The target is the gliding motility lipoprotein GldH from a Bacteroidota bacterium: MAAKTSALLCLICWACSSPGQRLLEKRFEREEWIFPDTVWGEWKLESPLPCQDLQLQIDLSEAYPWRNLYVQLLVYPPEGPVQSSRLQLVFTDSLGNWYSENRKFRTFVARGVAFASAGRYRIGLLPYIRQDTVRGVRRVALYSRPCTPE

The starting design is a 94-residue minibinder: GKTTEEVEINGKKFRYESDDPRKVEIFKFGVDEFKKLLKKKKLNPNDIEFEEELNKIFLKVEKYTNKKFPDLDDESFAELLDAIISVAIGALSN

Predicted structure:
Amino acid sequence: MAAKTSALLCLICWACSSPGQRLLEKRFEREEWIFPDTVWGEWKLESPLPCQDLQLQIDLSEAYPWRNLYVQLLVYPPEGPVQSSRLQLVFTDSLGNWYSENRKFRTFVARGVAFASAGRYRIGLLPYIRQDTVRGVRRVALYSRPCTPE
Amino acid sequence: GKTTEEVEINGKKFRYESDDPRKVEIFKFGVDEFKKLLKKKKLNPNDIEFEEELNKIFLKVEKYTNKKFPDLDDESFAELLDAIISVAIGALSN
């Protein structure tokens, strides 16, 4: 079996991933994500994909001090307008209880997304915070998988 | 009431309004920096140079906001960056 389209972004075994195609990933060895540095990925599509669910993954350390994080999702298609979406990632309930005890969060941030054109896409995540550095972030990643039936 | 800023770039009109006049002032600052950029360079929103230039504007907006309105909340700042990038993308889209 060959993982032909996925070879552009990942050299690791594709069949082992349940979240789908990895569009971007950054591991922060110092746990620092510096504003306004965008985490970028490129995705070359051989054909359109009519329905995809996008999952954002973020791994935090105990040093992360906030209950949420605002990020901008940027999609630069090969044709047509650039798309920009503001996302709020929420890590705790209103009482400050963390939704994930190991501080690894896996959240669908868009469902039913069409990648309507074949070609080269650039996809980015930009942290929106007024401090220059978001600390306590170990990893961010974005994945795309075919839509699941509801 | 609400304060409104309307701008025109490349023959397209964009509008921002808010009950917080600080947000309108920050929006205007960011758009004015983008207008200055367009007088110096032709940009394609699909080129990496566009993102590099926008990041420079974002740093200027951050410094302006921190100096003039240091008590502005993070959600408002994120909203303003989203508004500014939306104008920049919209102004350069066909």

The site on GldH spans strands carrying Trp40, Tyr70, Gln72, Leu74, Tyr76, Ser84 and Arg86, and loops carrying Phe35, Pro36, Val82 and Tyr128 through Asp132. The binder meets it mainly with helices 2 and 3. Each trial mutates the best binder so far, called the reference. All structures, and every gain, loss or lack of change in binding, are computed rather than measured.

In trial 1, I85N gives much tighter computed binding. Binder Ile85, in helix 3, rests against target Leu74, whereas Asn85 forms a hydrogen bond with target Ser84. A small amide appears to suit this spot because it offers the serine hydroxyl a partner, which a hydrocarbon cannot. The mutant becomes the reference.

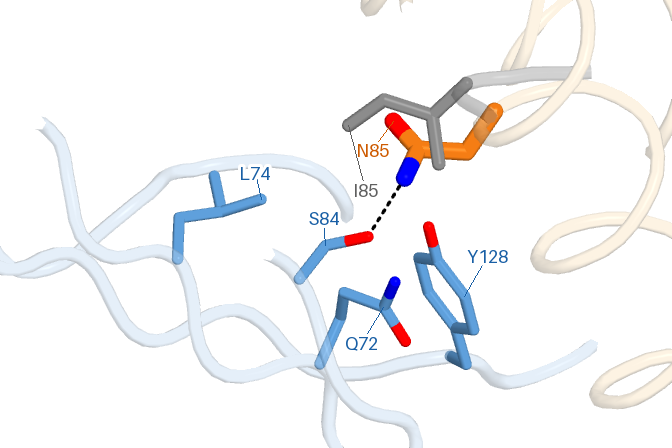
I85N with target Gln72, Leu74, Ser84 and Tyr128, showing the old side chain in gray, the new in orange and target residues in blue. Dashes in these pictures mark polar contacts in a single prediction; the discussion ignores those that don't recur across predictions.

Relative to the reference, E62Q in trial 2 is predicted to bind far better. Binder Glu62, in helix 2, lies against target Phe35 and Arg130 and hydrogen-bonds to the backbone of Asp132, close to that residue's negative charge. Gln62 keeps the packing and bonds instead to the target backbone at Ile129, Arg130 and Gln131. The neutral amide probably relieves repulsion while adding a hydrogen-bond donor. E62Q is carried forward.

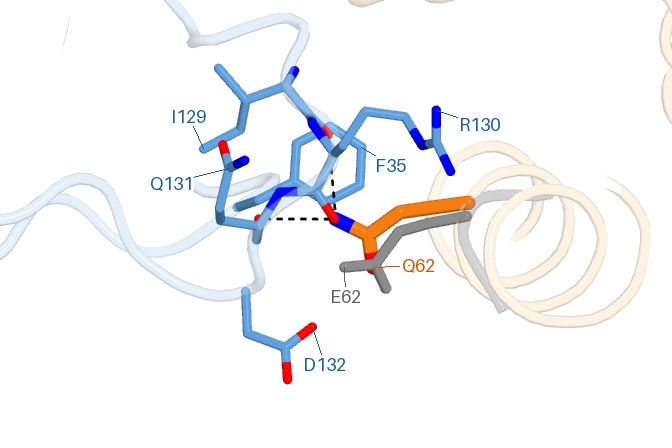
E62Q with target Phe35 and Ile129 through Asp132.

With D19E in place in trial 3, the modelled binder holds the target about as well as before. Neither Asp19 nor Glu19, in a binder loop, makes a lasting target contact. The reference stands.

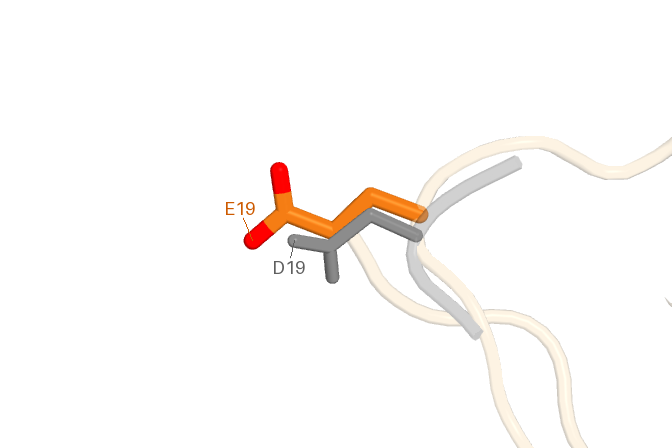
D19E, with no target residue near enough to draw.

According to the model, D82N in trial 4 likely diminishes binding. Binder Asp82, in helix 3, hydrogen-bonds to target Gln72 and forms a salt bridge with target Arg86. Asn82 keeps the hydrogen bond and still touches Arg86, but the bridge disappears, as does another between binder Lys63 and target Asp132. The negative charge seems useful here, and Asp82 stays.

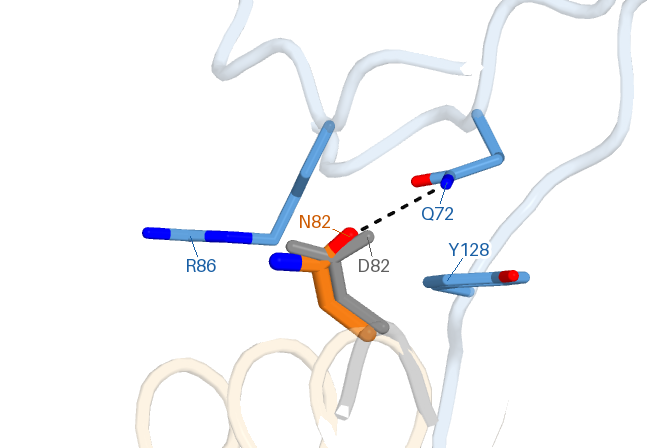
D82N with target Gln72, Arg86 and Tyr128.

Trial 5 pairs D82Y with I89L, and computed binding is much weaker. Binder Tyr82 reaches the backbone of target Val71 and Leu87 but gives up the Arg86 salt bridge and Gln72 hydrogen bond. Binder Leu89, in helix 3, touches target Val82 as Ile89 does, while binder Asn85 loses its bond to Ser84. The bulky, uncharged tyrosine is the likelier cause, though it is not tested alone. Neither mutation is kept.

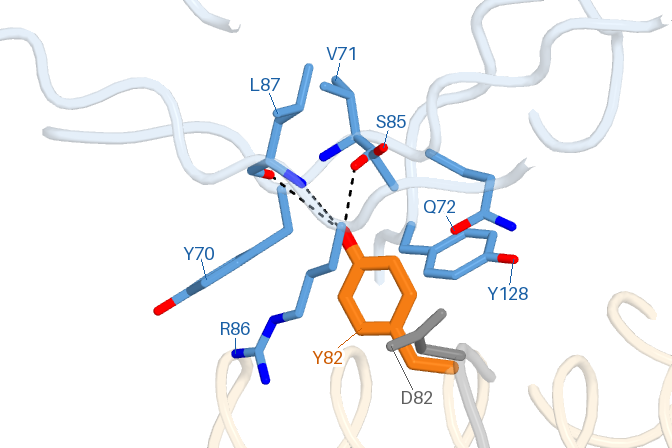
D82Y with target residues including Val71, Gln72, Arg86, Leu87 and Tyr128.

Compared with the reference, L59Y in trial 6 is expected to bind about equally well. This helix 2 side chain shifts from target Phe35 to Pro36. Packing on target Leu126 and Tyr128 grows elsewhere, while binder Gln62 loses its bond to the Arg130 backbone. These changes may offset one another, and Leu59 remains.

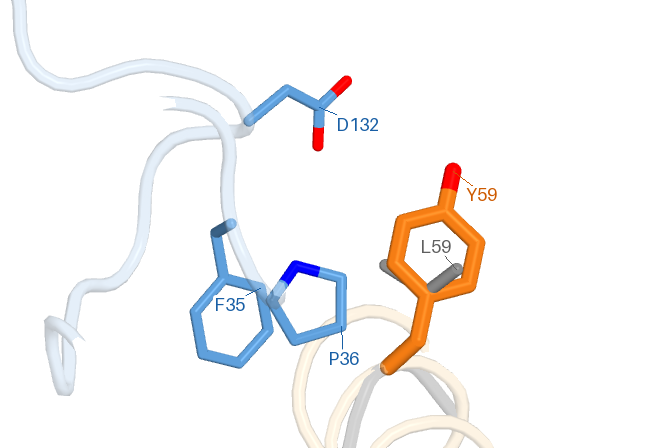
L59Y with target Phe35, Pro36 and Asp132.

With E79Q in trial 7, predicted binding is essentially unchanged. Binder Glu79, in helix 3, only grazes target Arg86, and so does Gln79, suggesting that this charge contributes little. The mutation is not adopted.

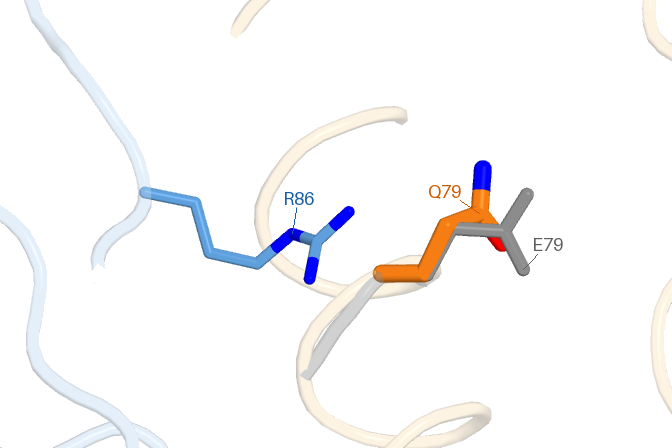
E79Q with target Arg86.

The model indicates that L81I with D82E, in trial 8, greatly diminishes binding. Binder Leu81, in helix 3, contacts target Phe35 and Tyr128, but the beta-branched Ile81 reaches only Tyr128. The longer Glu82 preserves the salt bridge to target Arg86 yet loses the bond to Gln72. Conserving hydrophobicity and charge is apparently insufficient when shape changes, although either mutation could be responsible. Both are dropped.

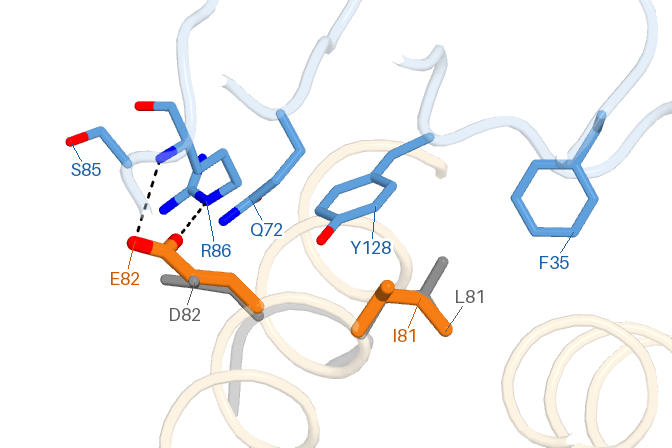
L81I and D82E with target Phe35, Gln72, Ser85, Arg86 and Tyr128.

Computed binding for E79I in trial 9 is about level with the reference. Binder Ile79 settles against target Arg86, which Glu79 hardly reaches, with no evident benefit. The position seems tolerant, and the reference is retained.

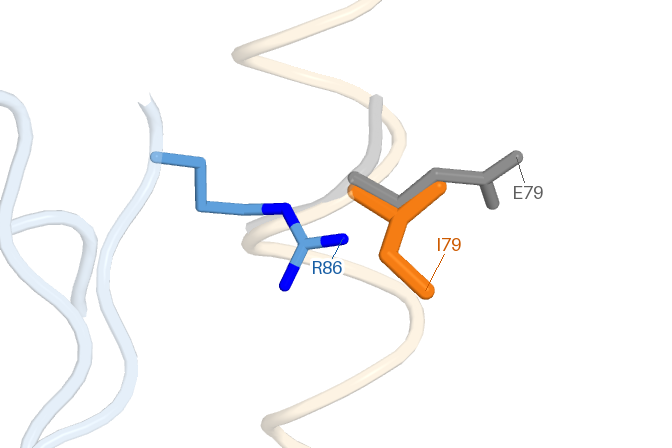
E79I with target Arg86.

Against the reference, Q62D with N66V in trial 10 is predicted to bind far worse. Binder Gln62 and Asn66, both in helix 2, hydrogen-bond to the target loop around Arg130. The mutant cannot be placed reliably on the target, so its contacts are unknown. Plausibly, aspartate restores a negative charge near target Asp132 while valine removes side-chain hydrogen bonding. Both are discarded.

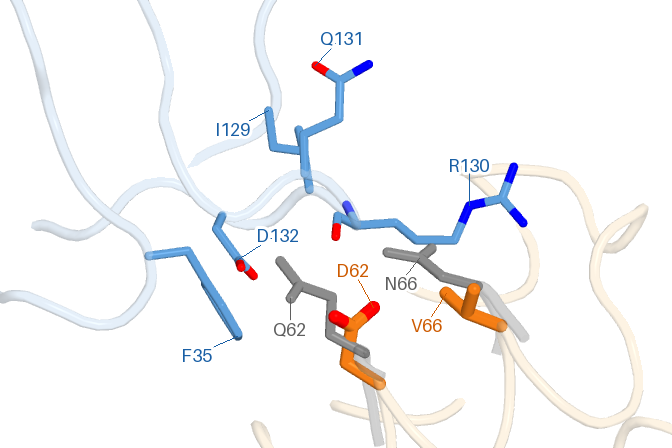
Q62D and N66V with target Phe35 and Ile129 through Asp132.

With A78F in place in trial 11, modelled binding falls sharply. Binder Ala78, in helix 3, sits against target Tyr70, and Phe78 additionally touches Arg86, Tyr128 and Ile129. However, hydrogen bonds from binder Asp82 to target Gln72 and from the binder Pro70 backbone to target Arg130 are lost. Despite a new salt bridge from binder Asp74 to Arg130, the ring may wedge the surfaces out of register. Ala78 stays.

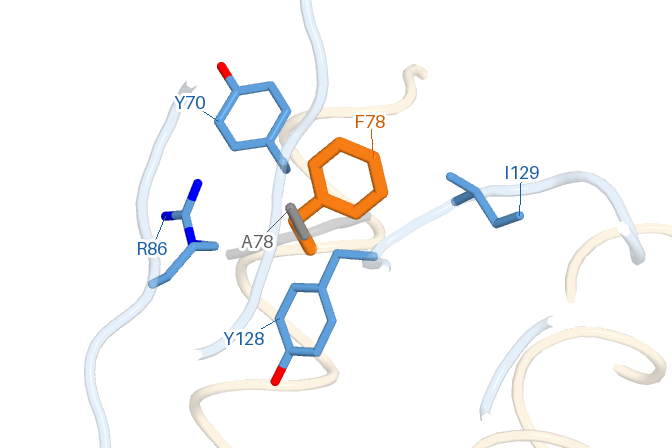
A78F with target Tyr70, Arg86, Tyr128 and Ile129.

By the model's estimate, F69V with E75Q in trial 12 has little effect on binding. Binder loop residue 69 only brushes target Arg130 in either form, and Gln75, in helix 3, leans on target Tyr70 as Glu75 does. Neither the ring nor the charge appears essential, and the reference is unchanged.

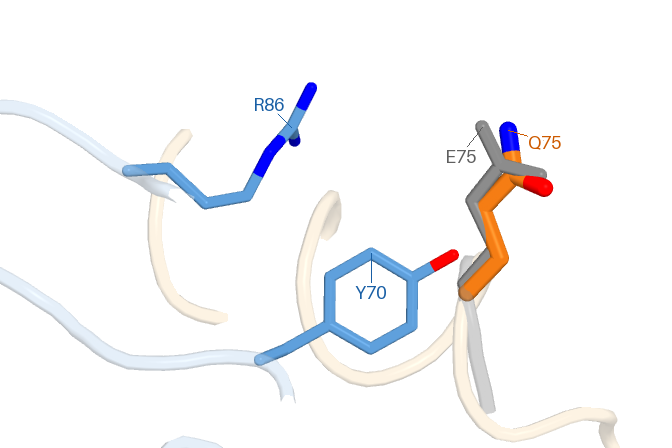
E75Q with target Tyr70 and Arg86.

Trial 13 combines D47E and E51Y, and computed binding is tighter. Binder Glu51, in helix 2, contacts target Trp40 and Leu74, and Tyr51 extends this packing to Tyr76 and Val82. In the preceding binder loop, Asp47 scarcely meets the target, whereas Glu47 hydrogen-bonds through its backbone to target Tyr76, as binder Pro45 now does. An aromatic ring plausibly suits this hydrophobic patch, but the two contributions cannot be separated. Both mutations enter the reference.

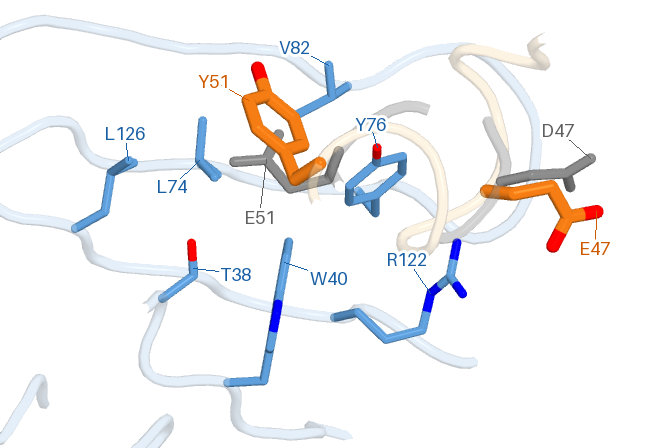
D47E and E51Y with target residues including Trp40, Leu74, Tyr76, Val82 and Arg122.

Relative to this reference, E79D with L81F in trial 14 is expected to bind far worse. Binder Asp79 turns a marginal contact with target Arg86 into a salt bridge. Binder Phe81 keeps target Tyr128 but exchanges Phe35 for Gln72, and binder Phe58 loses target Leu126 and Tyr128. Given the earlier tolerance at position 79, crowding by Phe81 is the likelier, though unproven, explanation. Neither is retained.

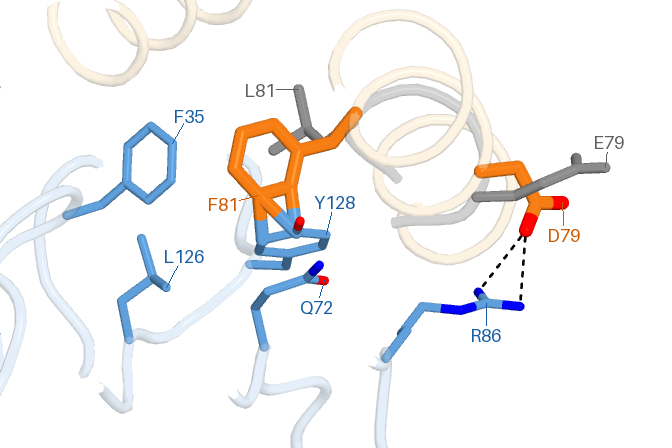
E79D and L81F with target Phe35, Gln72, Arg86, Leu126 and Tyr128.

With N55Y and L81Y in trial 15, predicted binding is much poorer. Binder Asn55, in helix 2, hydrogen-bonds to target Thr38 and the Pro36 backbone, whereas Tyr55 bonds to Gln72 and reaches Leu126. Binder Tyr81 keeps the leucine's partners and adds a bond to the target Ile129 backbone. Binder Tyr51, Phe58 and Phe77 all lose packing, suggesting that one or both new rings displace their neighbours. The pair is rejected.

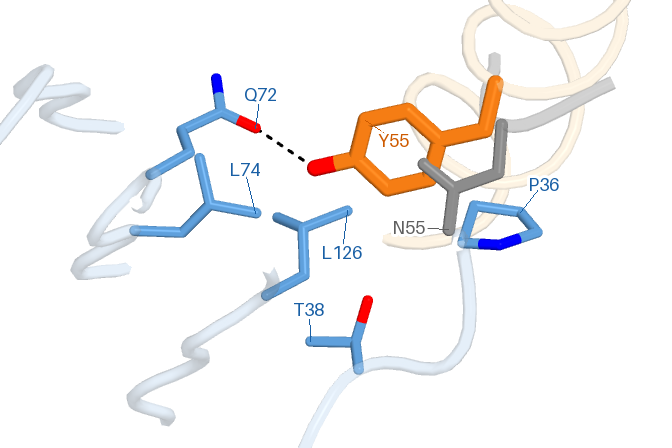
N55Y with target Pro36, Thr38, Gln72, Leu74 and Leu126.

The model suggests that T65P in trial 16 weakens binding. Binder Thr65 lightly touches target Arg130, Pro65 has no persistent contact, and the backbone of binder Phe69 loses its hydrogen bond to Arg130. Proline lacks a backbone amide hydrogen and may distort helix 2 and the following loop. Thr65 is kept.

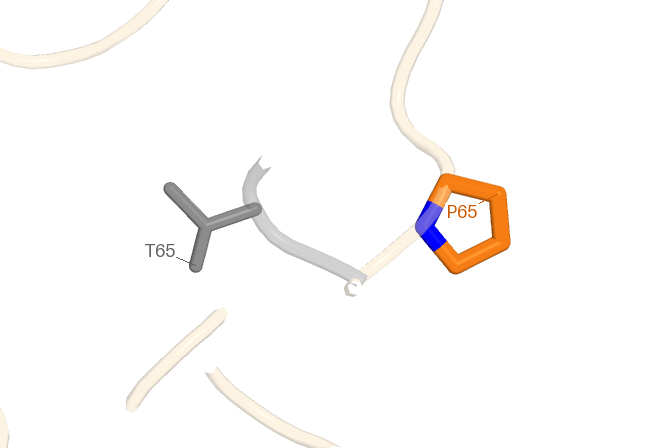
T65P, with the old binder overlaid on the new pose and no target residue near enough to draw.

For I48A with Q62N in trial 17, computed binding is far weaker. In the reference, binder Ile48, in helix 2, nestles against target Trp40, Tyr76 and Arg122, while binder Gln62 bonds to the target backbone from Ile129 to Gln131. The mutant has no dependable bound structure, so contacts cannot explain the result, although either shortened side chain might fall short of its partners. Neither is adopted.

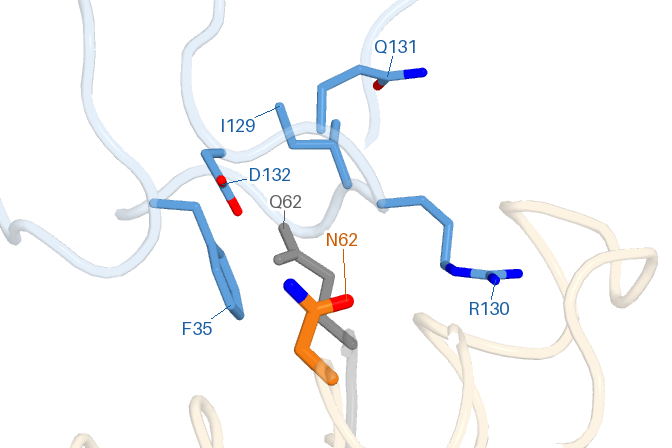
Q62N with target Phe35 and Ile129 through Asp132.

The best design, from trial 13, carries D47E, E51Y, E62Q and I85N and is predicted to bind far better than the start: GKTTEEVEINGKKFRYESDDPRKVEIFKFGVDEFKKLLKKKKLNPNEIEFYEELNKIFLKVQKYTNKKFPDLDDESFAELLDAINSVAIGALSN

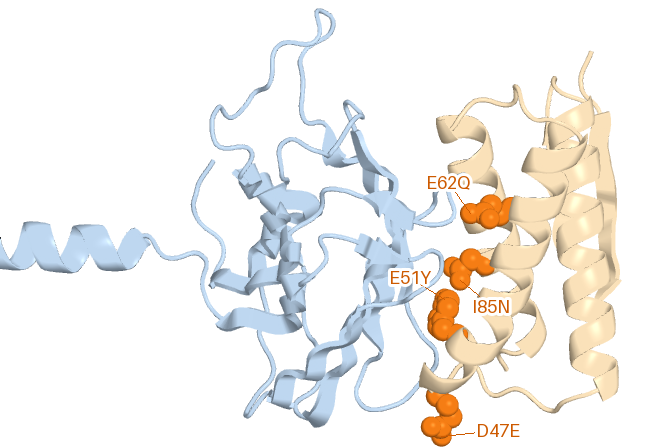
The final complex, with the target in pale blue, the binder in pale orange and side chains that differ from the start as orange spheres.

The predictions favor a binder with well-placed polar groups, most clearly at positions tested singly. Position 62 favors glutamine, neutral near target Asp132 and long enough to reach the loop backbone around Arg130. Position 85 favors asparagine facing target Ser84, and position 82 favors aspartate, which engages both Gln72 and Arg86 of the target. Swapping an acid for its amide thus helps beside a target acid and hurts where it breaks a salt bridge.

For packing, the predictions favor a small alanine at 78 against target Tyr70. Paired mutations support, less directly, leucine at 81 against target Phe35 and Tyr128, and isoleucine at 48 and tyrosine at 51, accompanied by Glu47, at the target's Trp40 and Tyr76 patch. They likewise support hydrogen-bonding asparagines at 55 and 66. Binder positions 19, 59, 69 and 75 tolerate the substitutions tried, and 79 accepts glutamine or isoleucine. The changes to avoid, on these estimates, are an acid or shorter side chain at 62, proline at 65, and aromatic rings at 55, 78, 81 or 82, where new contacts come at the expense of existing ones.